Side-chain edits in a minibinder designed against a DUF5678 domain

The starting design is a helical minibinder that lays its helices 1 and 3 against the target, a DUF5678 domain-containing protein from the TACK group. All structures and binding effects described here are computed predictions, and none has been measured.

Target sequence: MASLVEDLTKYRRGKEWLSKNIELLKEAYRGRYIAVLGDRVVDQDEDGYSLIRRLWSRGLYPGPIIIKFIE

Starting binder sequence: DEEELLKKLKEIFKIFKEKFKKGFEVLIKAIEEKDDDAKSFAKKIIKKLEKELVKAIAELGVDEDNKEFVEELLDYLRDMFRNYIEALAQ

Predicted complex (target, then binder):
């Protein structure tokens, strides 16, 4: 079972990775929501509801996933 | 001390995740039923849960040695609330 500390570690890694890669992500995912876990995009969708429903069904929600709309 | 604070935070976080999950289920149902009043109500419940969580953590009396850890936890929780609400509100 993931602990609180493990969740915070993954969250921090995800924020850092997103920040470092934001320009590449803008080129790849403009107009889409992305879900970042640790150092990777684990899912994406133009529709935020569809994205969250899939994350829920995969057991990733709630969890240390960053959801960001790429403008 | 640090061990006791962490234990209390884990308990608060566990209870909170259960309440957040229920609030999110209500929001999903409101969206699926296309019930705008229920959707607005569900968003208010989720925002109230965030405020209750922040208050509960603040009432633990966090000292300077643990302040940075608690702030990171609050940032994680607030970001989770904001991002999920924004994604569902599109």
């Amino acid at each position: 079972m993931a602990s609180l500390v493990e969740d915070l570690t993954k969250y921090r890694r995800g924020k850092e990775w997103l920040s470092k890669n934001i320009e590449l992500l803008k080129e790849a995912y403009r107009g889409r929501y992305i879900a970042v876990l640790g150092d990777r995009v684990v899912d994406q969708d133009e529709d935020g509801y569809s994205l969250i429903r899939r994350l829920w069904s995969r057991g990733l929600y709630p969890g240390p996933i960053i959801i960001k709309f790429i403008e | 001390d640090e061990e006791e604070l962490l234990k209390k935070l884990k308990e608060i976080f566990k209870i909170f995740k259960e309440k957040f999950k229920k609030g999110f289920e209500v929001l999903i149902k409101a969206i699926e039923e296309k019930d705008d009043d229920a959707k607005s109500f569900a968003k208010k419940i989720i925002k109230k849960l965030e405020k209750e969580l922040v208050k509960a953590i603040a009432e633990l009396g966090v000292d300077e040695d643990n302040k940075e850890f608690v702030e990171e936890l609050l940032d994680y929780l607030r970001d989770m609330f904001r991002n999920y609400i924004e994604a569902l509100a599109q």

One end of the interface covers the target helix bearing Leu4, Asp7, Leu8 and Tyr11. The other covers the target helix bearing Tyr49, Ile52, Arg53 and Trp56, and the target's Tyr61 to Pro64 loop lies between them. Every edit is made in the binder, on the current lead, which is initially the starting design.

The first variant combines D75E and Y76G in helix 3. Asp75 hydrogen-bonds to target Tyr11 and pairs with Lys15, while Tyr76 lies against target Asp7, Leu8, Tyr11 and Pro64. This variant's predicted engagement with the target likely fades. No reliable bound arrangement emerges. Glycine removes a broad aromatic surface and favors helices poorly, so it is the likelier cause.

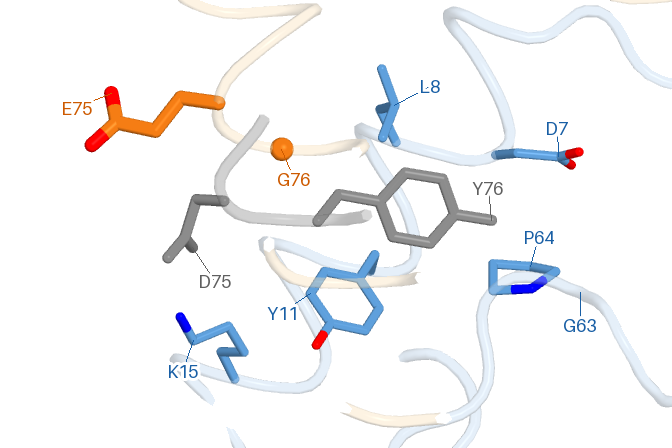
Y76G and D75E near target Asp7, Leu8, Tyr11 and Lys15, with old side chains in gray, new ones in orange and target residues in blue. The close-ups each come from a single predicted structure, whose polar contacts are dashed; some don't hold up in repeat predictions, and the text doesn't count them.

E32Q and D75Q neutralize two binder acids. Glu32 bonds to target Tyr49 and Arg53, and Asp75 to target Tyr11 and Lys15. When they are introduced, predicted binding is weakened. The complex cannot be modelled with confidence, perhaps because glutamine sustains neither salt bridge.

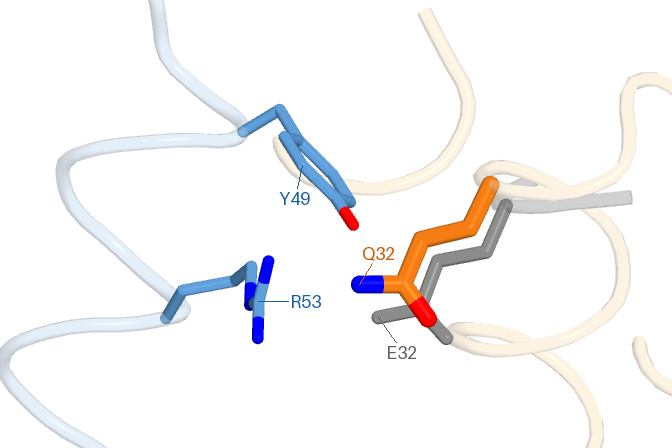
E32Q near target Tyr49 and Arg53.

K21M, Y84V and L88M come together. Lys21 rests on target Trp56, Tyr84 on target Ile52, Tyr61 and Ile67, and Leu88 on target Tyr49 and Ile52. The variant will presumably show stronger predicted binding, and it becomes the current lead. Met21 adds target Pro62, Met88 keeps the leucine's partners, and Val84 only grazes the surface. Binder Asn83 and the Met80 backbone gain hydrogen bonds to target Tyr61. Removing the bulky ring may let helix 3 settle closer, though no edit is tested alone.

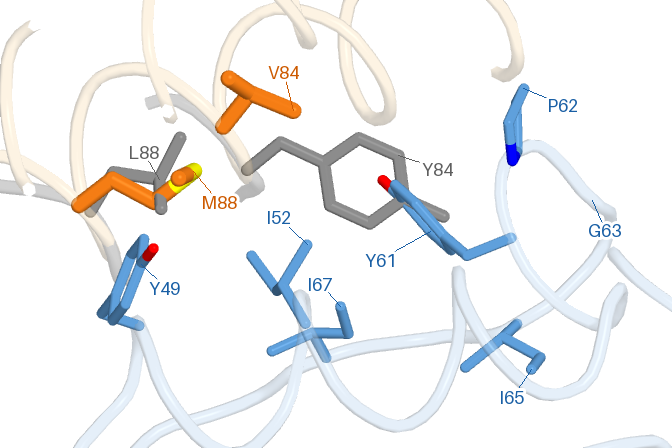
Y84V and L88M near target Tyr49, Ile52, Tyr61 and Ile67.

L9F changes a residue that brushes target Leu4, and Y76L replaces the ring spanning target Asp7, Leu8, Tyr11, Gly63 and Pro64. What this variant does to predicted binding is reduce it sharply. Phe9 finds no lasting partner, and Leu76 reaches only target Leu8 and Tyr11. Hydrophobicity alone seems insufficient to bridge the target's helix and loop.

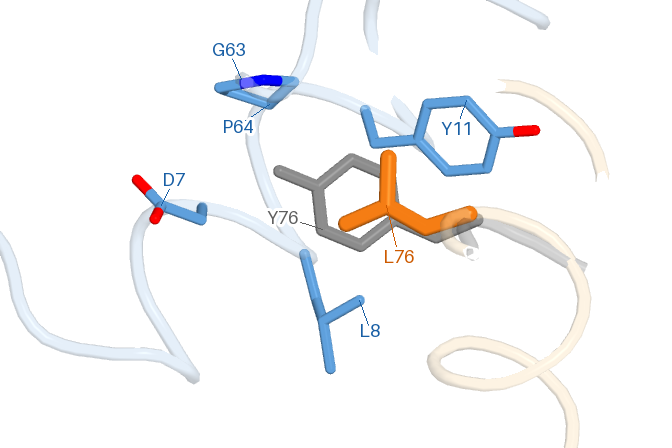
Y76L near target Asp7, Leu8, Tyr11, Gly63 and Pro64.

F69W and E72D alter helix 3 where Phe69 meets target Leu8 and Glu72 pairs with target Arg12. In the model, what they do is reduce binding. Both interactions survive, and Asp72 also touches target Leu8, but binder Asn83 loses its hydrogen bond to target Tyr61. The local contacts do not explain the decline.

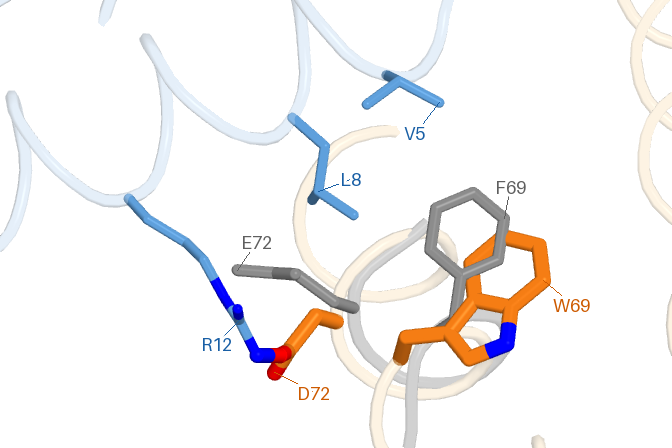
E72D and F69W near target Val5, Leu8 and Arg12.

M21P, N83R and Q90E follow. Met21 covers target Trp56 and Pro62, Asn83 bonds to target Tyr61 and touches Ile67, and Gln90 has no persistent partner. Predicted engagement likely fades a great deal. Pro21 leaves target Trp56 and probably distorts helix 1. Arg83 exchanges the Tyr61 bond for one to the target Ile67 backbone, while Glu90 remains free.

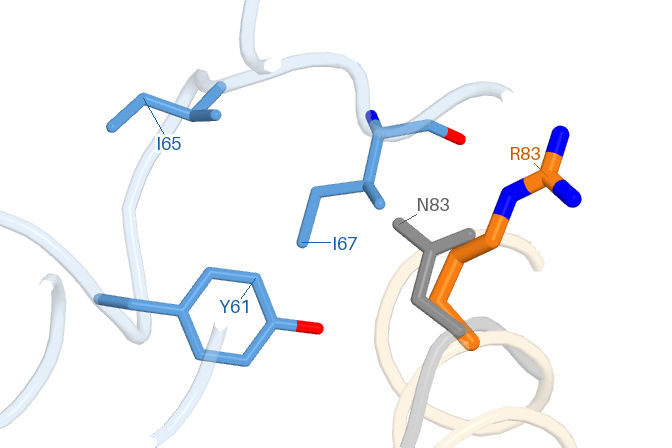
N83R near target Tyr61, Ile65 and Ile67.

K10Y replaces a lysine that bonds to the target Met1 backbone and touches Leu4, and V84M lengthens a side chain that skims target Ile52 and Tyr61. With these introduced, modelled binding is weakened. Tyr10 retains only nonpolar contact with target Met1, and Met84 leans on target Tyr61. The lost contacts at position 10 or renewed bulk at 84 could be responsible.

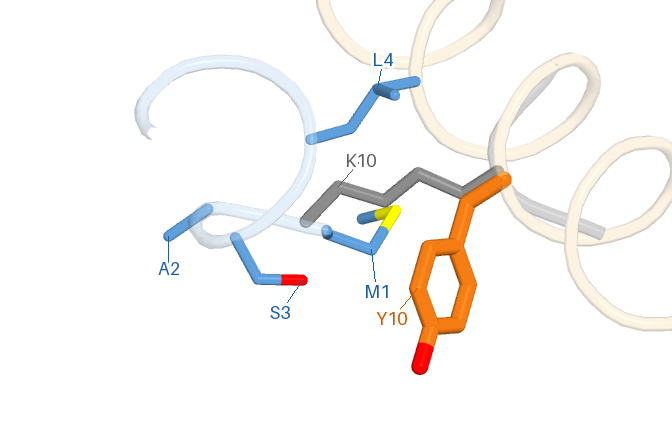
K10Y near target Met1, Ala2, Ser3 and Leu4.

I28N and Y76E put polar groups in place of Ile28, which lies against target Arg53 and Trp56, and Tyr76, which spans target Asp7 through Tyr11 and the loop. Much weaker binding than the current lead is expected. No dependable pose is found. Glu76 would bring negative charge beside target Asp7 and Leu8, a plausible penalty on top of losing the ring.

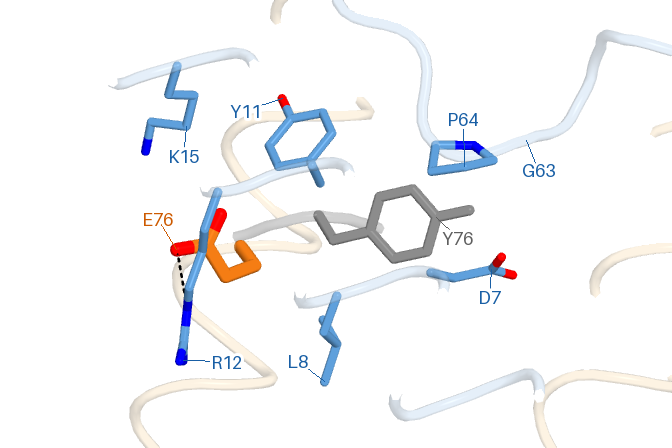
Y76E near target Asp7, Leu8, Tyr11 and Pro64.

F24V and I28S shrink two helix 1 residues. Phe24 contacts target Ile52 and Trp56, and Ile28 contacts target Arg53 and Trp56. What the variant does to predicted binding is improve it, and it becomes the current lead. Val24 keeps target Trp56, while Ser28 hydrogen-bonds to target Arg53 and, through its backbone, to Tyr49. Binder Glu25 takes over the Arg53 salt bridge from Glu32 and bonds to target Trp56. The smaller side chains may make room for this polar network.

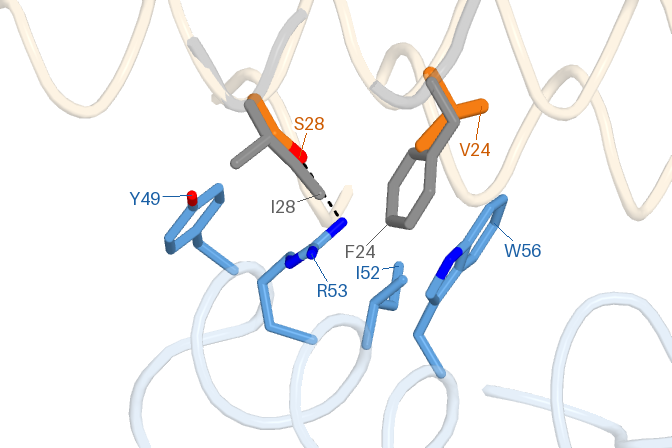
I28S and F24V near target Tyr49, Ile52, Arg53 and Trp56.

F13R, D36P and N83G touch all three helices. Phe13 sits on target Met1 and Leu4, Asp36 has no regular target partner, and Asn83 engages target Tyr61 and Ile67. Their predicted effect is to reduce binding greatly. Arg13 keeps target Leu4 and bonds to Ser3 and Asp7, but Gly83 hardly reaches target Ile67, and binder Glu25 loses its polar bonds. Proline and glycine may also destabilize their helices.

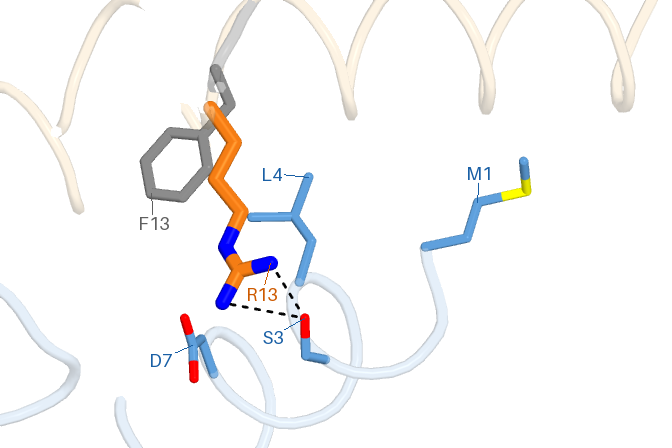
F13R near target Met1, Ser3, Leu4 and Asp7.

L6A shortens a residue with slight contact to target Val5, and V24D changes one resting on target Trp56. The variant's computed engagement likely fades markedly. Ala6 skims target Leu4, Asp24 holds no contact, and binder Glu25 again loses its bonds. A carboxylate probably suits the nonpolar indole face poorly.

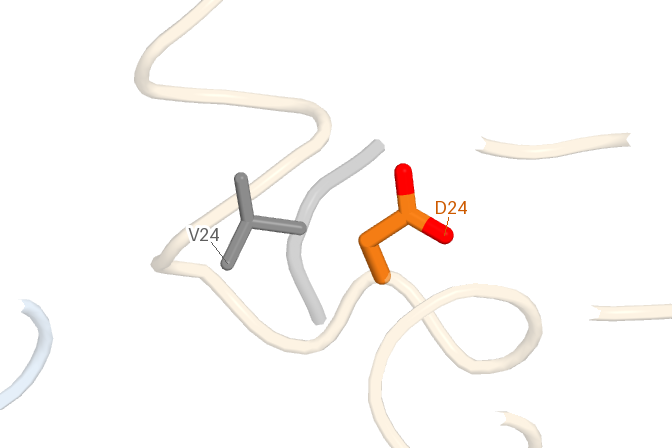
V24D, with the old binder laid onto the new pose and no target residue close enough to be drawn.

K14G and E32Q replace Lys14, which grazes target Met1, and Glu32, which touches and hydrogen-bonds to target Tyr49. When they enter the current lead, predicted binding is greatly weakened. Gly14 makes no stable contact, Gln32 abandons target Tyr49 and merely brushes Arg53, and the bonds from binder Glu25 disappear. Both a loosened helix and the missing acid could contribute.

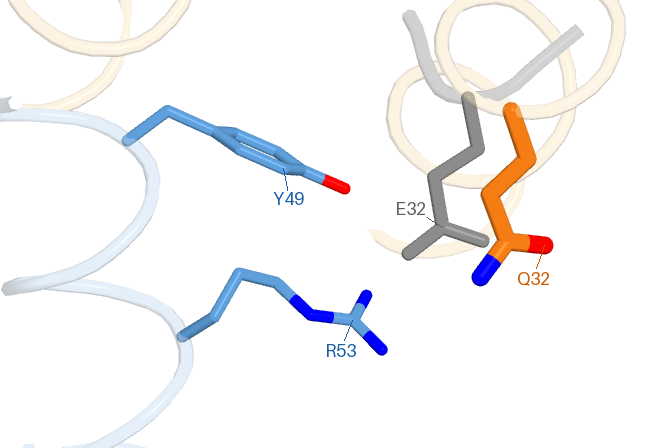
E32Q beside target Tyr49 and Arg53.

D79L and Q90R remove Asp79, which lies against target Tyr11, and Gln90, now hydrogen-bonded to target Asp47. The variant will presumably show far weaker binding in the model. Leu79 touches target Tyr11 and Ile66, and Arg90 bonds to target Tyr33, while binder Asn83 loses its bond to target Tyr61. These exchanges do not readily account for so large a drop.

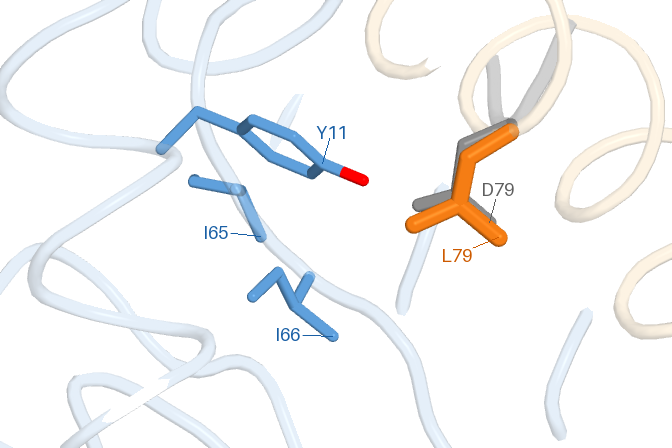
D79L near target Tyr11, Ile65 and Ile66.

K14V, E32F and N83D alter the binder's light contact with target Met1 and its hydrogen bonds to target Tyr49 and Tyr61, respectively. What this does to computed binding is reduce it steeply. Val14 and Phe32 find no lasting partners, and Asp83 bonds to the target Ile67 backbone instead of Tyr61. Losing both bonds to the tyrosines is a plausible cause.

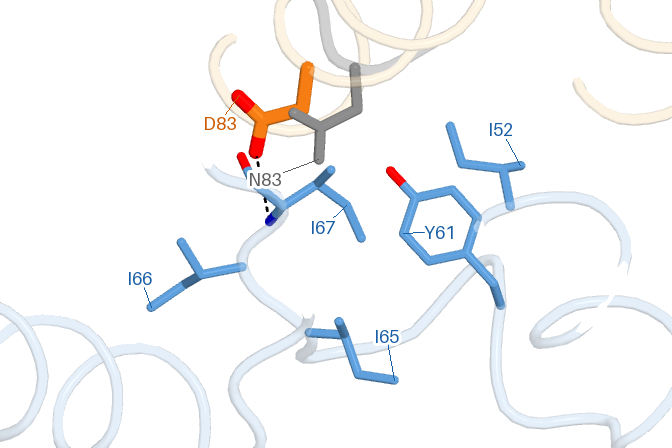
N83D near target Ile52, Tyr61 and Ile67.

F13R and K17R place arginines a helical turn apart, where Phe13 covers target Met1 and Leu4 and Lys17 lightly touches target Pro62. What they are predicted to do is boost binding, and the variant becomes the current lead. Arg13 keeps target Leu4 while forming a salt bridge with Asp7. Arg17 lies along target Pro62 and bonds to its backbone. Arginine seems to supply both nonpolar and polar contact here, which suggests that the earlier F13R variant suffered from D36P or N83G.

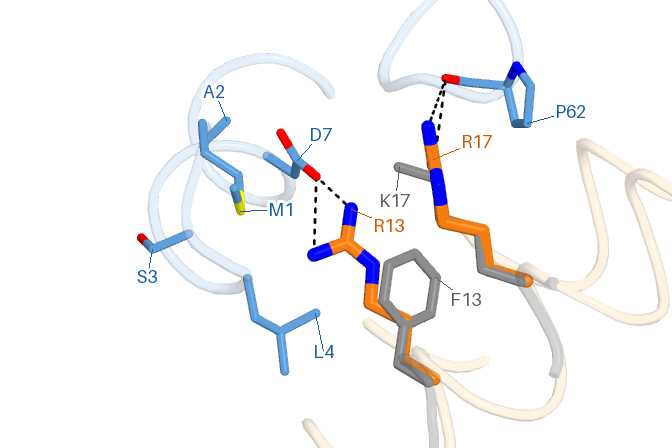
F13R and K17R near target Leu4, Asp7 and Pro62.

E2K, F20G and N83G replace Glu2, which has no consistent target contact, Phe20, which covers target Trp56 and Pro62, and Asn83, which engages target Tyr61 and Ile67. Predicted engagement likely fades severely. The binder cannot be placed reliably, probably because the glycines strip away contacts and make both binding helices more flexible.

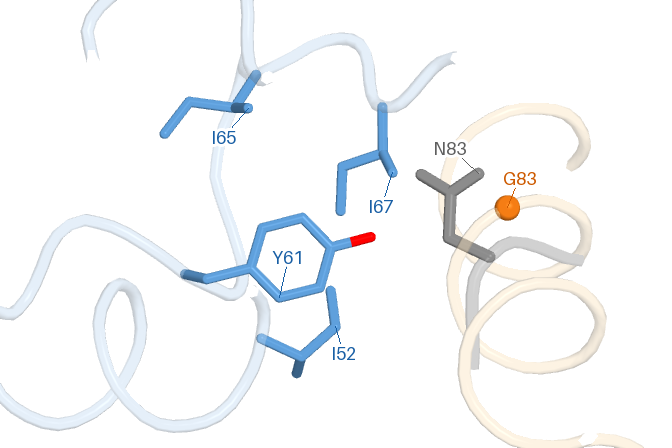
N83G near target Ile52, Tyr61, Ile65 and Ile67.

K10T and F69I change the residues resting on target Leu4 and Leu8, respectively. With them introduced, predicted binding is left essentially unchanged, and the current lead stays. Thr10 only skims target Met1 and Leu4, Ile69 keeps target Leu8, and binder Asp79 gains a hydrogen bond to target Tyr11. Position 69 apparently does not require a ring.

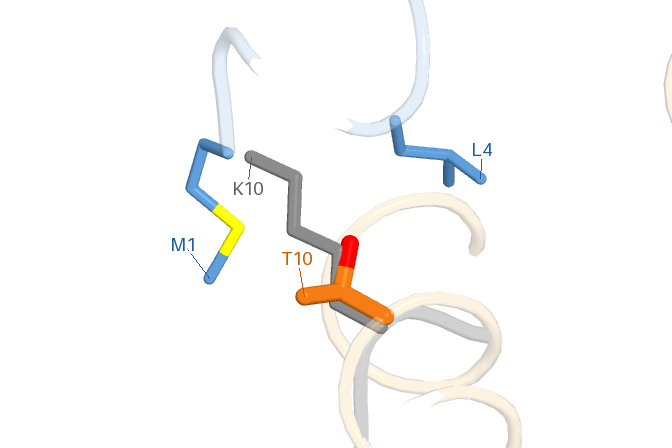
K10T near target Met1 and Leu4.

L73V and Y76V shorten Leu73, which contacts target Leu4 and Leu8, and Tyr76, which stretches from target Asp7, Leu8 and Tyr11 to Gly63 and Pro64. Far weaker binding than the current lead is expected. Val73 scarcely reaches target Leu8, Val76 keeps only target Leu8 and Tyr11, and binder Arg13 loses target Leu4. The short, branched side chains probably leave this patch underfilled.

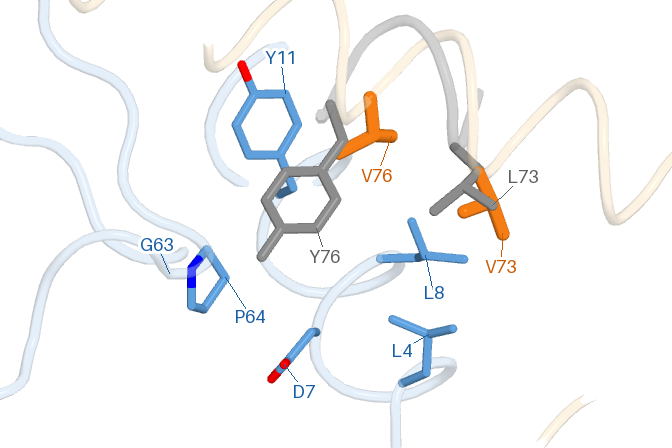
Y76V and L73V near target Leu4, Asp7, Leu8, Tyr11 and Pro64.

The best design overall carries F13R, K17R, K21M, F24V, I28S, Y84V and L88M. Its interface is modelled with confidence, and its predicted binding is far better than that of the starting design.

Final binder sequence: DEEELLKKLKEIRKIFREKFMKGVEVLSKAIEEKDDDAKSFAKKIIKKLEKELVKAIAELGVDEDNKEFVEELLDYLRDMFRNVIEAMAQ

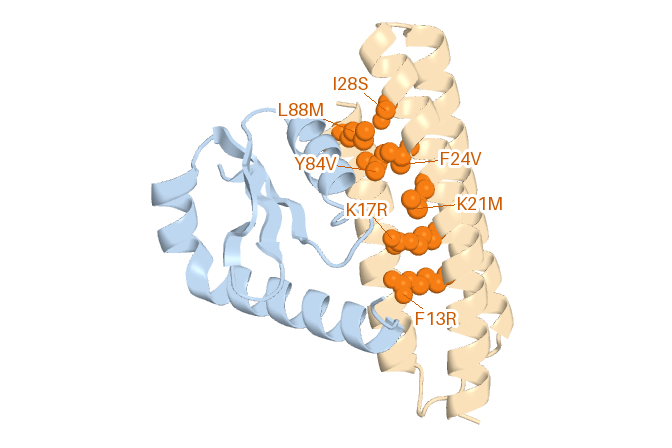
The whole final complex, with the target in pale blue, the binder in pale orange and side chains that differ from the start as orange spheres.

Because edits always came in groups, preferences at single positions are inferences. Around target Leu4, Leu8 and Tyr11, the predictions favor binder Tyr76, which also reaches the loop and was never replaced without a decline, supported by Leu73 and a hydrophobic residue at 69. They favor binder Arg13 and Arg17 facing target Asp7 and Pro62, and nonpolar Phe20, Met21 and Val24 over target Trp56. Near target Tyr49 and Arg53, they favor a small polar Ser28 between the binder acids Glu25 and Glu32. Toward the end of helix 3, they favor Asn83 bonded to target Tyr61, a compact Val84, and Met88 against target Tyr49 and Ile52. They disfavor glycine or proline within the helices, acids at binder positions 24 and 76, and removal of the acids at 32, 75 and 79.